# Mutating a minibinder against a bacterial DUF1826 domain-containing protein

Target, a bacterial DUF1826 domain-containing protein: MPTDVTSFHVDSAPVEVDTWLCTYLGACSEGLANEDALLKVAITEIRAQLLMEYGGADDEGFAEFLHEHSYDSHYAPRPGAQPYAFGRFALWRIATRWPGSPVPPCVHRAPVNRPGEPRLLLIS

Starting minibinder: MATVDITANFYVLVLDRLRDGGKPTFRLTTDDGEFTFEVPYDDEDSLETVHRAAELVADLIIENLDAEPLTIRISIDDDEVSAEVIE

Here is the predicted structure of the unmutated complex.
């Protein structure tokens, strides 16, 4: 299961950390509403494949394995989901997953890079 | 006042905020190398300042897509941000 930034994912932190994103040149990142985001490791086929990779039982050790590899931070859009673009030239605050957060984390993905295309972005 | 000169042959630029517990530092990655510079504030004001600088840089890159190499000077003095092409 790929865990690169072009897959819908959330970022995690041990405490509240502001993460900001702005695209000036190039393709924009996209967000996905939490109600449209399906946790990939909860999908039966994917979970079974990851359990085979782990080589043990579906227990606390497996949950730790998923977390250590960031497998539990990636999402698939539900059928009919409408991702939204992070509008160009605007600072977007990306909520992270951290203990005690009063808001759901932002599910988002980076665009696929096109070689030779100008790209300028800010990641805070 | 903070000043940085950025020289690039290609316009794939990524500004990263470095979170190493020290001074507010940004890393600019270009096709030709990496540049590190400090911003006076580690808060929303420093982000807004870098954001406005990036807007000015983007405009200059668009106006000079055929230039090779392009050198852009970014100057930050309190709340004032400027950028200019230098030769």
């Amino acid at each position: 299961m790929p865990t690169d930034v072009t897959s819908f994912h959330v970022d995690s932190a041990p405490v509240e950390v502001d993460t900001w994103l702005c695209t000036y040149l190039g393709a924009c990142s996209e967000g996905l509403a939490n109600e449209d985001a399906l946790l990939k490791v909860a999908i039966t086929e994917i979970r079974a494949q990851l359990l085979m990779e782990y080589g043990g039982a579906d227990d606390e050790g497996f949950a730790e394995f998923l977390h250590e590899h960031s497998y539990d931070s990636h999402y698939a859009p539900r059928p009919g989901a409408q991702p939204y673009a992070f509008g160009r030239f605007a600072l977007w605050r990306i909520a992270t997953r951290w203990p005690g957060s009063p808001v759901p984390p932002c599910v988002h993905r980076a665009p696929v890079n096109r070689p030779g295309e100008p790209r300028l972005l800010l990641i805070s | 006042m903070a000043t940085v000169d950025i020289t690039a042959n290609f316009y794939v630029l990524v500004l990263d905020r470095l979170r190493d517990g020290g001074k507010p530092t940004f890393r600019l990655t270009t096709d030709d190398g990496e540049f590190t510079f400090e911003v006076p504030y580690d808060d929303e004001d420093s982000l807004e300042t870098v954001h406005r600088a990036a807007e000015l840089v983007a405009d200059l890159i668009i106006e000079n897509l055929d230039a090779e190499p392009l050198t852009i000077r970014i100057s930050i003095d309190d709340d004032e941000v400027s950028a200019e092409v230098i030769e």

The structures and effects on binding below are all computed, so treat them as plausible estimates that have not been measured.

## The pairing strand and the helix beside it

Round 1 made L15W in the binder's second strand, which was predicted to improve binding. L15 formed backbone hydrogen bonds with target L121 and I123, pairing the two proteins' strands, and rested its side chain against target L122. W15 kept the same partners. The larger ring may have covered L122 better, though no new contact explained the gain. This design became the reference.

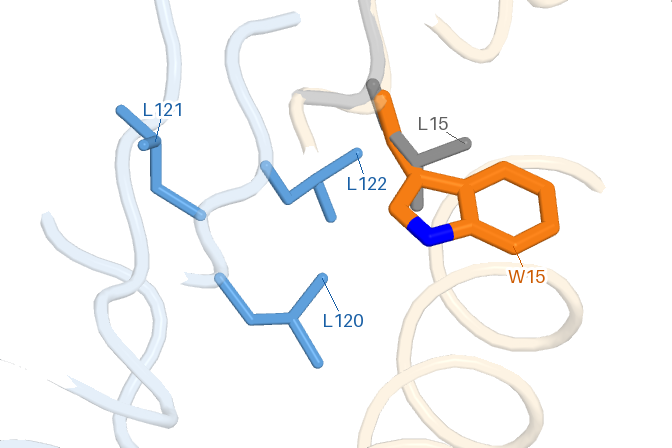
L15W beside target L120, L121 and L122, with the old side chain gray, the new one orange and target residues blue. Dashes in these pictures mark polar contacts in a single prediction; only those that persist from model to model count as bonds in the text.

Round 2 tried W15M at the same site, and predicted binding was sharply reduced. W15 had supported the strand pairing and touched target L122, whereas the methionine variant could not be placed reliably on the target. Hydrophobicity alone was evidently insufficient, perhaps because methionine's flexible chain offers a less defined shape. W15 stayed.

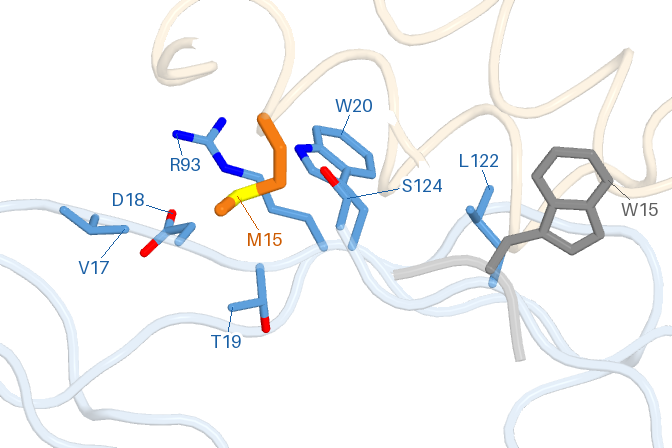
W15M laid onto the reference pose, with target V17, D18, T19, W20, R93, L122 and S124.

Round 3 combined F10Y, V12T, A58L and L65Q, and ranked far worse. In the reference, binder loop residues F10 and L65 grazed target P118, V12 grazed target R119, and A58 in the first helix lay lightly against target Y24, L25 and L120. The variant had no dependable binding mode. Added loop polarity or added helix bulk could have been responsible, and the set was discarded.

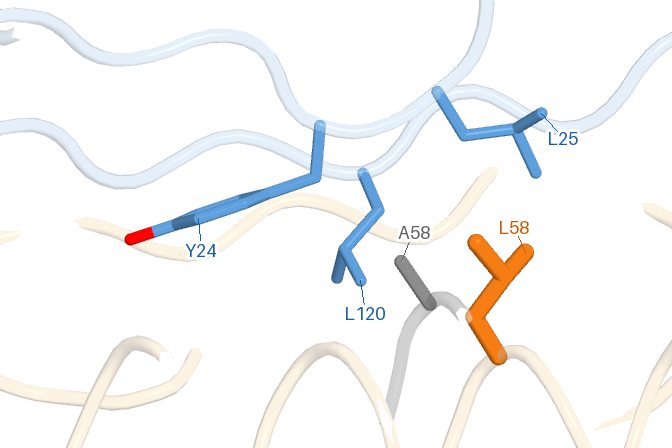
A58L with target Y24, L25 and L120.

Round 4's mutation, V14M, was strongly disfavored by the calculation. Binder V14 sat in the pairing strand against target I123, and with methionine the complex became too uncertain to read contacts from. Valine branches at its beta carbon, which suits strand geometry, so the swap may have cost both backbone preference and a compact fit.

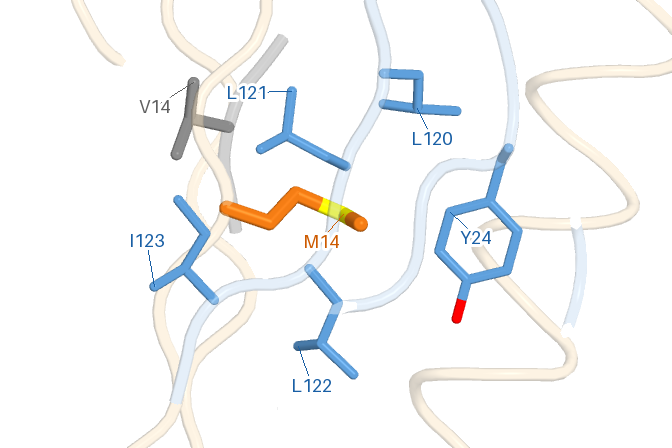
V14M with target Y24, L120, L121, L122 and I123.

Round 5 tested A58I alone, and it was predicted to impair binding severely. Alanine's methyl group had only brushed target Y24, L25 and L120, which might suggest room to grow, but isoleucine gave no credible docked arrangement. A light contact can also mark a spot where the helix passes too close to accept more.

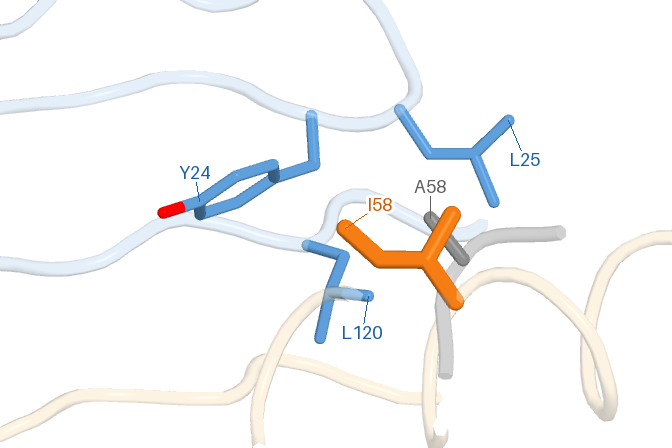
A58I with target Y24, L25 and L120.

In round 6, F10N ranked worse. The binder's F10 had made glancing contact with target P118, while N10 touched nothing on the target consistently. The short amide probably lacked the reach to cover this edge of the site, although so faint a contact is only a tentative explanation. F10 was retained.

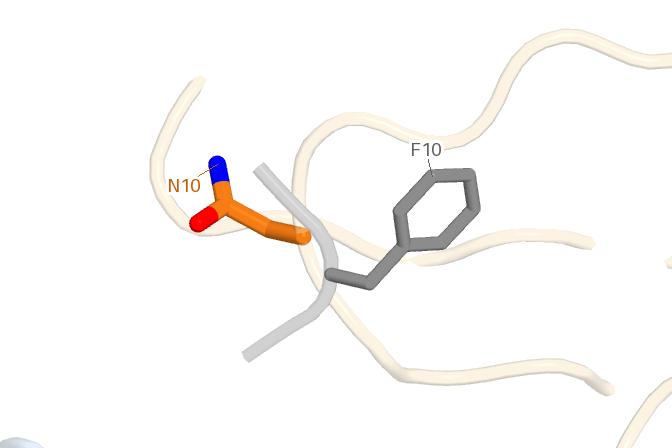
F10N, with no target residue close enough to be drawn.

Round 7 introduced V14A, and predicted binding fell steeply. The reference valine leaned on target I123, and the alanine variant had no trustworthy placement. With both a longer and a shorter replacement disfavored, valine's size and strand preference seemed to matter, possibly for the binder's own fold as much as for the contact.

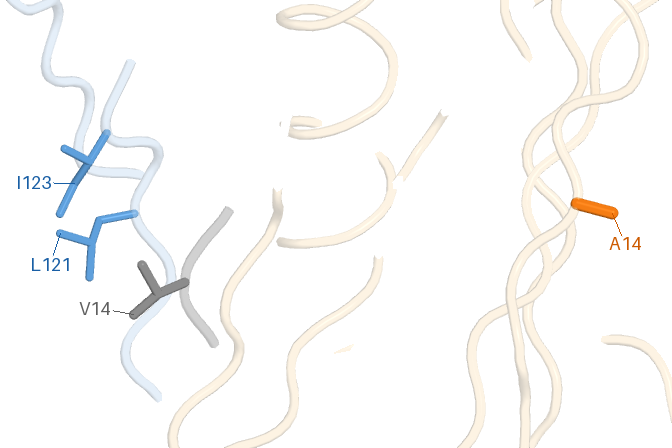
V14A laid onto the reference pose, with target L121 and I123.

Round 8 brought A58K, which the calculation heavily disfavored. It put a long, charged side chain where alanine had skimmed target Y24, L25 and L120, and the docking was left unresolved. Burying a charge there would be costly, but uncharged isoleucine had fared badly too, making limited space the simpler inference.

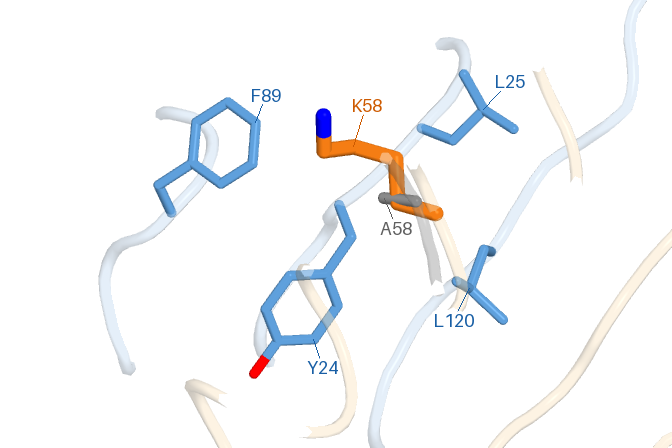
A58K with target Y24, L25, F89 and L120.

Round 9 made L13M and ranked much worse. Binder L13 hydrogen-bonded through its backbone to target R119 and L121, with its side chain against L120. No reliable complex emerged for M13. Methionine can make the same backbone bonds, so the loss of a branched shape next to L120 was a likelier cause.

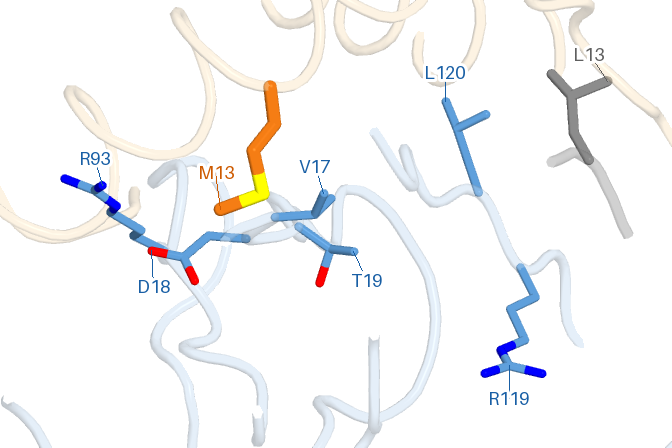
L13M laid onto the reference pose, with target V17, D18, T19, R93, R119 and L120.

Round 10 joined D16Y and R17F in the strand with H51L and E55I in the helix, and was predicted to impair binding greatly. Binder D16 had grazed target I123, while R17 made a backbone hydrogen bond to I123 and touched S124. H51 had hydrogen-bonded to target Y24 and contacted both Y24 and L91, and E55 also lay against Y24.

The variant's position on the target was uncertain. Leucine cannot reproduce histidine's side-chain hydrogen bond, but with every mutation trading a polar residue for a more hydrophobic one, no single cause could be picked out. The reference still carried only L15W.

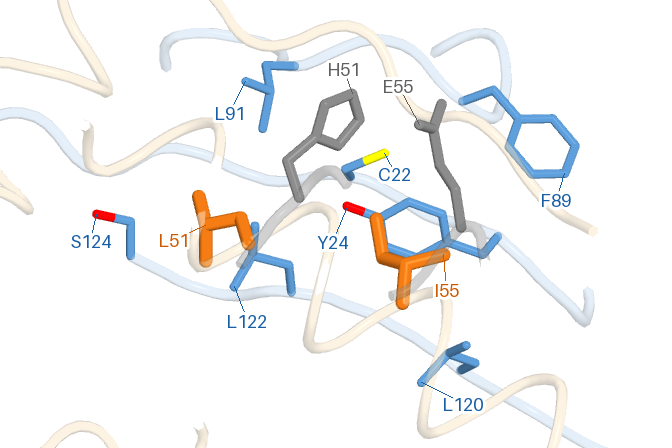
H51L and E55I laid onto the reference pose, with target C22, Y24, F89, L91, L120, L122 and S124.

Round 11 combined F10R, L13I, W15V and F26Y, and predicted binding improved. Binder I13 kept the backbone bonds to target R119 and L121 and the contact with L120. V15 likewise kept the bonds to L121 and I123 and the contact with L122. R10 brushed target G116 and E117 as well as P118, and the unchanged binder V12 settled more firmly against target R119. Position 26, in the third strand, had no persistent target contact before or after.

Isoleucine and valine both favor strands and may have steadied the pairing, while arginine may have suited the nearby acidic E117. None was tested alone, so the credit belonged to the group. Still, position 15 clearly did not require a large ring. All four mutations entered the new reference.

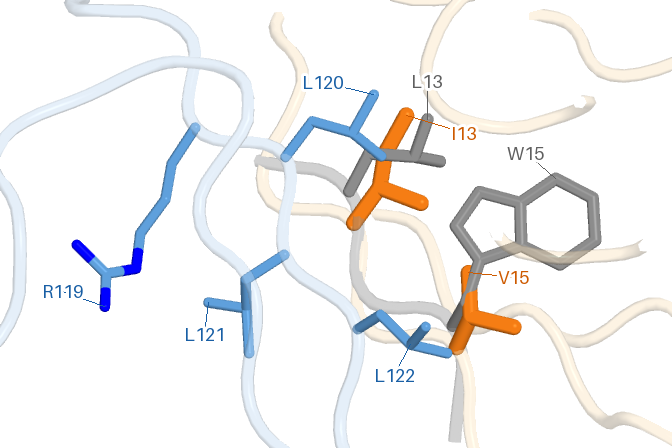
W15V and L13I with target R119, L120, L121 and L122.

## The helix face along target Y24

Round 12 applied A54E, E55F, I62T and L65Y, a set strongly disfavored by the calculation. Binder A54 and E55 had rested against target Y24, I62 against L25, and L65 had just reached P118. The variant yielded no convincing complex. A carboxylate at 54, facing a largely nonpolar surface, was a plausible culprit, but its effect could not be separated from the others.

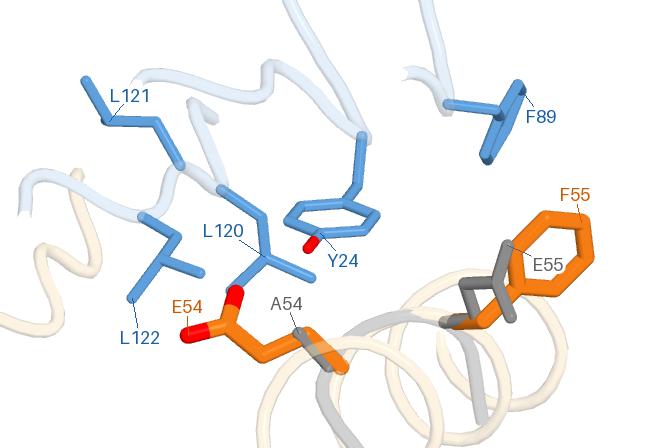
A54E and E55F with target Y24, F89, L120, L121 and L122.

Round 13 tried E55M, with predicted binding essentially unchanged. Binder E55 contacted target Y24, and methionine kept that contact while also reaching F89. The charge therefore seemed dispensable, yet the extra hydrophobic contact brought no clear benefit. The reference kept E55.

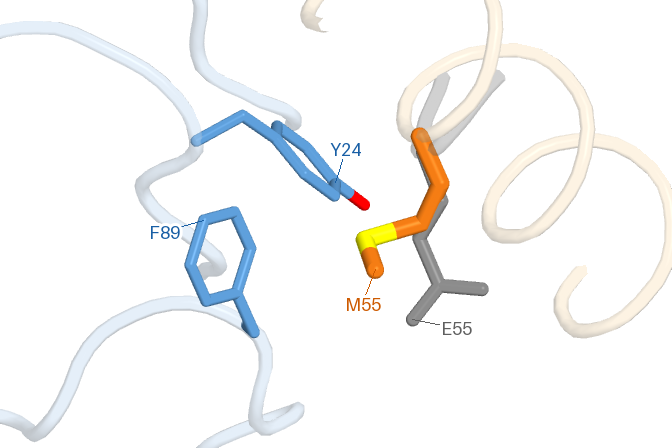
E55M with target Y24 and F89.

## The binder's N-terminus

Round 14 made A2S in the first strand and ranked about level with the reference. Neither residue had a lasting contact with the target, which fits a neutral result. Elsewhere, a hydrogen bond from binder R19 to the backbone of target D18 disappeared at no evident cost. The mutation was not carried forward.

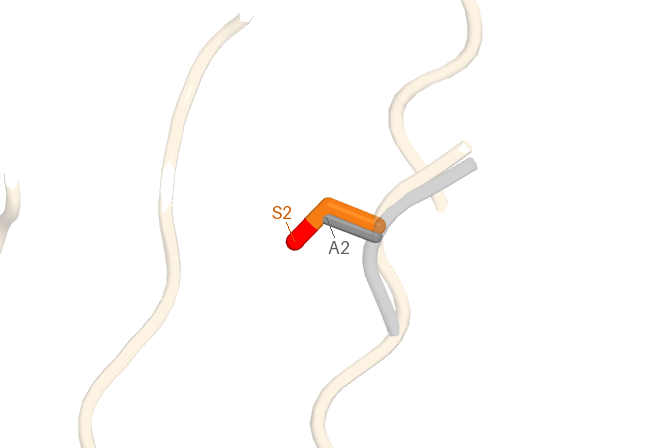
A2S, with no target residue close enough to be drawn.

## The helix and loop around target L25, L120 and L122

In round 15, V50K was predicted to impair binding markedly. Binder V50, in the first helix, had only skimmed target L122, yet the lysine variant could not be docked with any certainty. A long, charged side chain may have disturbed the nonpolar packing where the binder's helix and strand meet the target. V50 stayed.

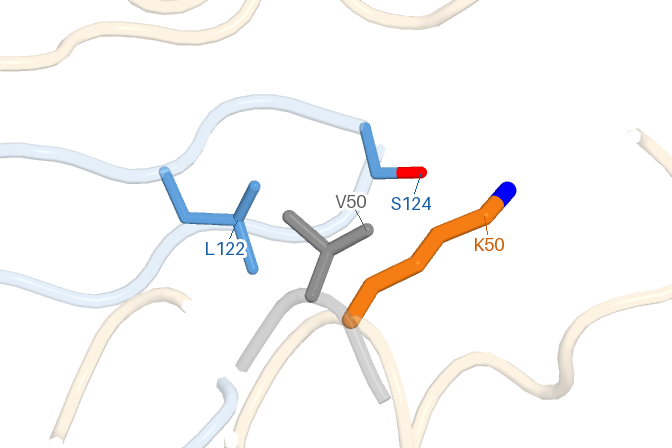
V50K with target L122 and S124.

Round 16 tested I62F, which the calculation neither favored nor disfavored. Binder I62 lay against target L25, whereas F62 had no consistent target contact. That contact was apparently expendable, perhaps because binder I61 also covered L25 in the reference. I62 was retained.

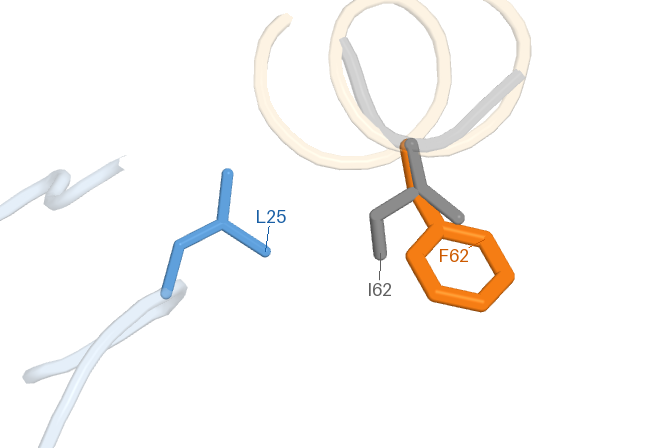
I62F with target L25.

Round 17 combined A2S, Y11G, V50L and I62E, and ranked far worse. Binder S2 remained off the target, and G11 preserved the backbone hydrogen bond to target R119. L50 pressed more fully against target L122 than valine had. E62 kept the L25 contact and added a salt bridge to target R88, while the unchanged A58 gained contact with target Y24.

These contacts did not explain the drop. A2S had been neutral alone, which pointed toward the other mutations or their combination. Glycine may have loosened the loop leading into the pairing strand, for example. The set was dropped.

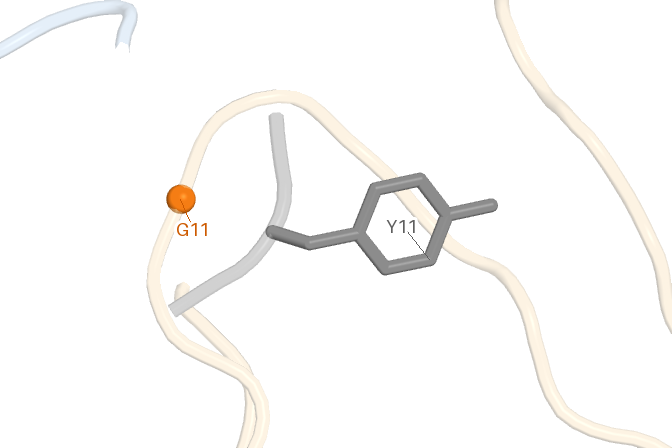
Y11G with the earlier binder laid onto the new pose and no target residue close enough to be drawn.

Round 18 made A54L, and the calculation favored it. Binder A54 had touched only target Y24, while leucine also reached L120 and L122. It probably filled a hydrophobic gap between the target's strands, which would also fit the poor ranking of the set containing A54E. Binder V14 lost its contacts with target L121 and I123, but predicted binding improved overall and L54 was kept.

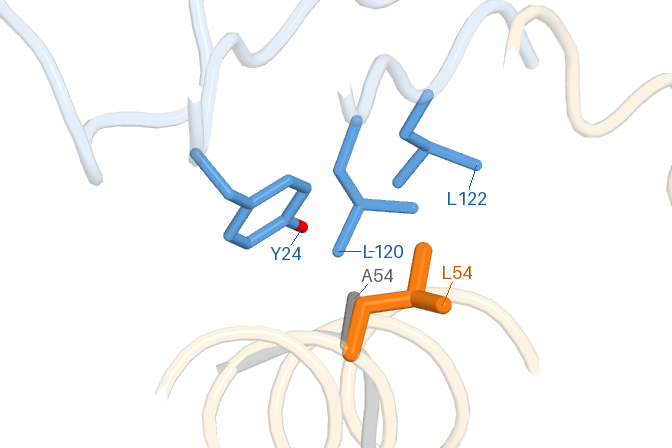
A54L with target Y24, L120 and L122.

## The complex as a whole

The best design came from round 18 and differed from the start by F10R, L13I, L15V, F26Y and A54L. It ranked far better than the starting minibinder, with a confidently predicted interface.

Final minibinder: MATVDITANRYVIVVDRLRDGGKPTYRLTTDDGEFTFEVPYDDEDSLETVHRALELVADLIIENLDAEPLTIRISIDDDEVSAEVIE

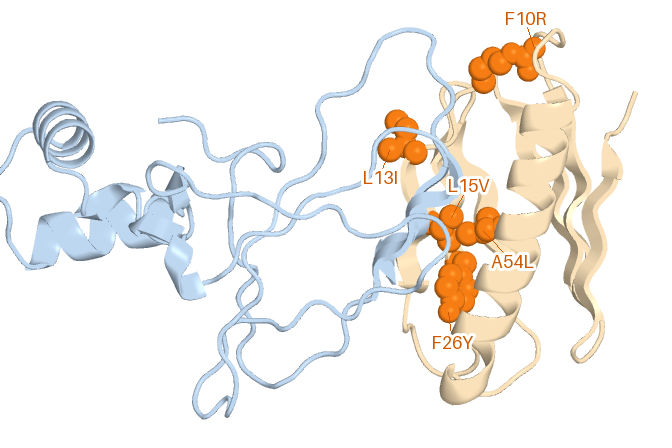
The whole final complex, with the target pale blue, the binder pale orange and side chains that differ from the start as orange spheres.

The predictions favored a binder that pairs a strand with the target's L121 to I123 segment and lays a helix over the neighboring hydrophobic surface. In the final design, binder V15 supplied backbone hydrogen bonds to target L121 and I123 and covered L122. Branched, strand-friendly residues at 13 to 15 were the best combination found, although tryptophan also served at 15. Methionine was strongly disfavored at each of these positions, as was alanine at 14.

On the helix, the calculation favored leucine at 54, spanning target Y24, L120 and L122, and a small alanine at 58 beside L25. Binder L47 covered target W20 and L91, V57 met L120, and I61 met L25, though these nonpolar residues were never varied. H51 hydrogen-bonded to Y24 and was never changed alone, so keeping it is the cautious choice. Positions 55 and 62 tolerated methionine and phenylalanine, respectively, without a predicted gain.

The predictions argued against bulk at 58, lysine at 50, asparagine at 10 and, less directly, charge at 54. They favored a close fit against target Y24, L120 and L122 with the strand pairing intact, while extra contacts at the rim did not reliably improve predicted binding.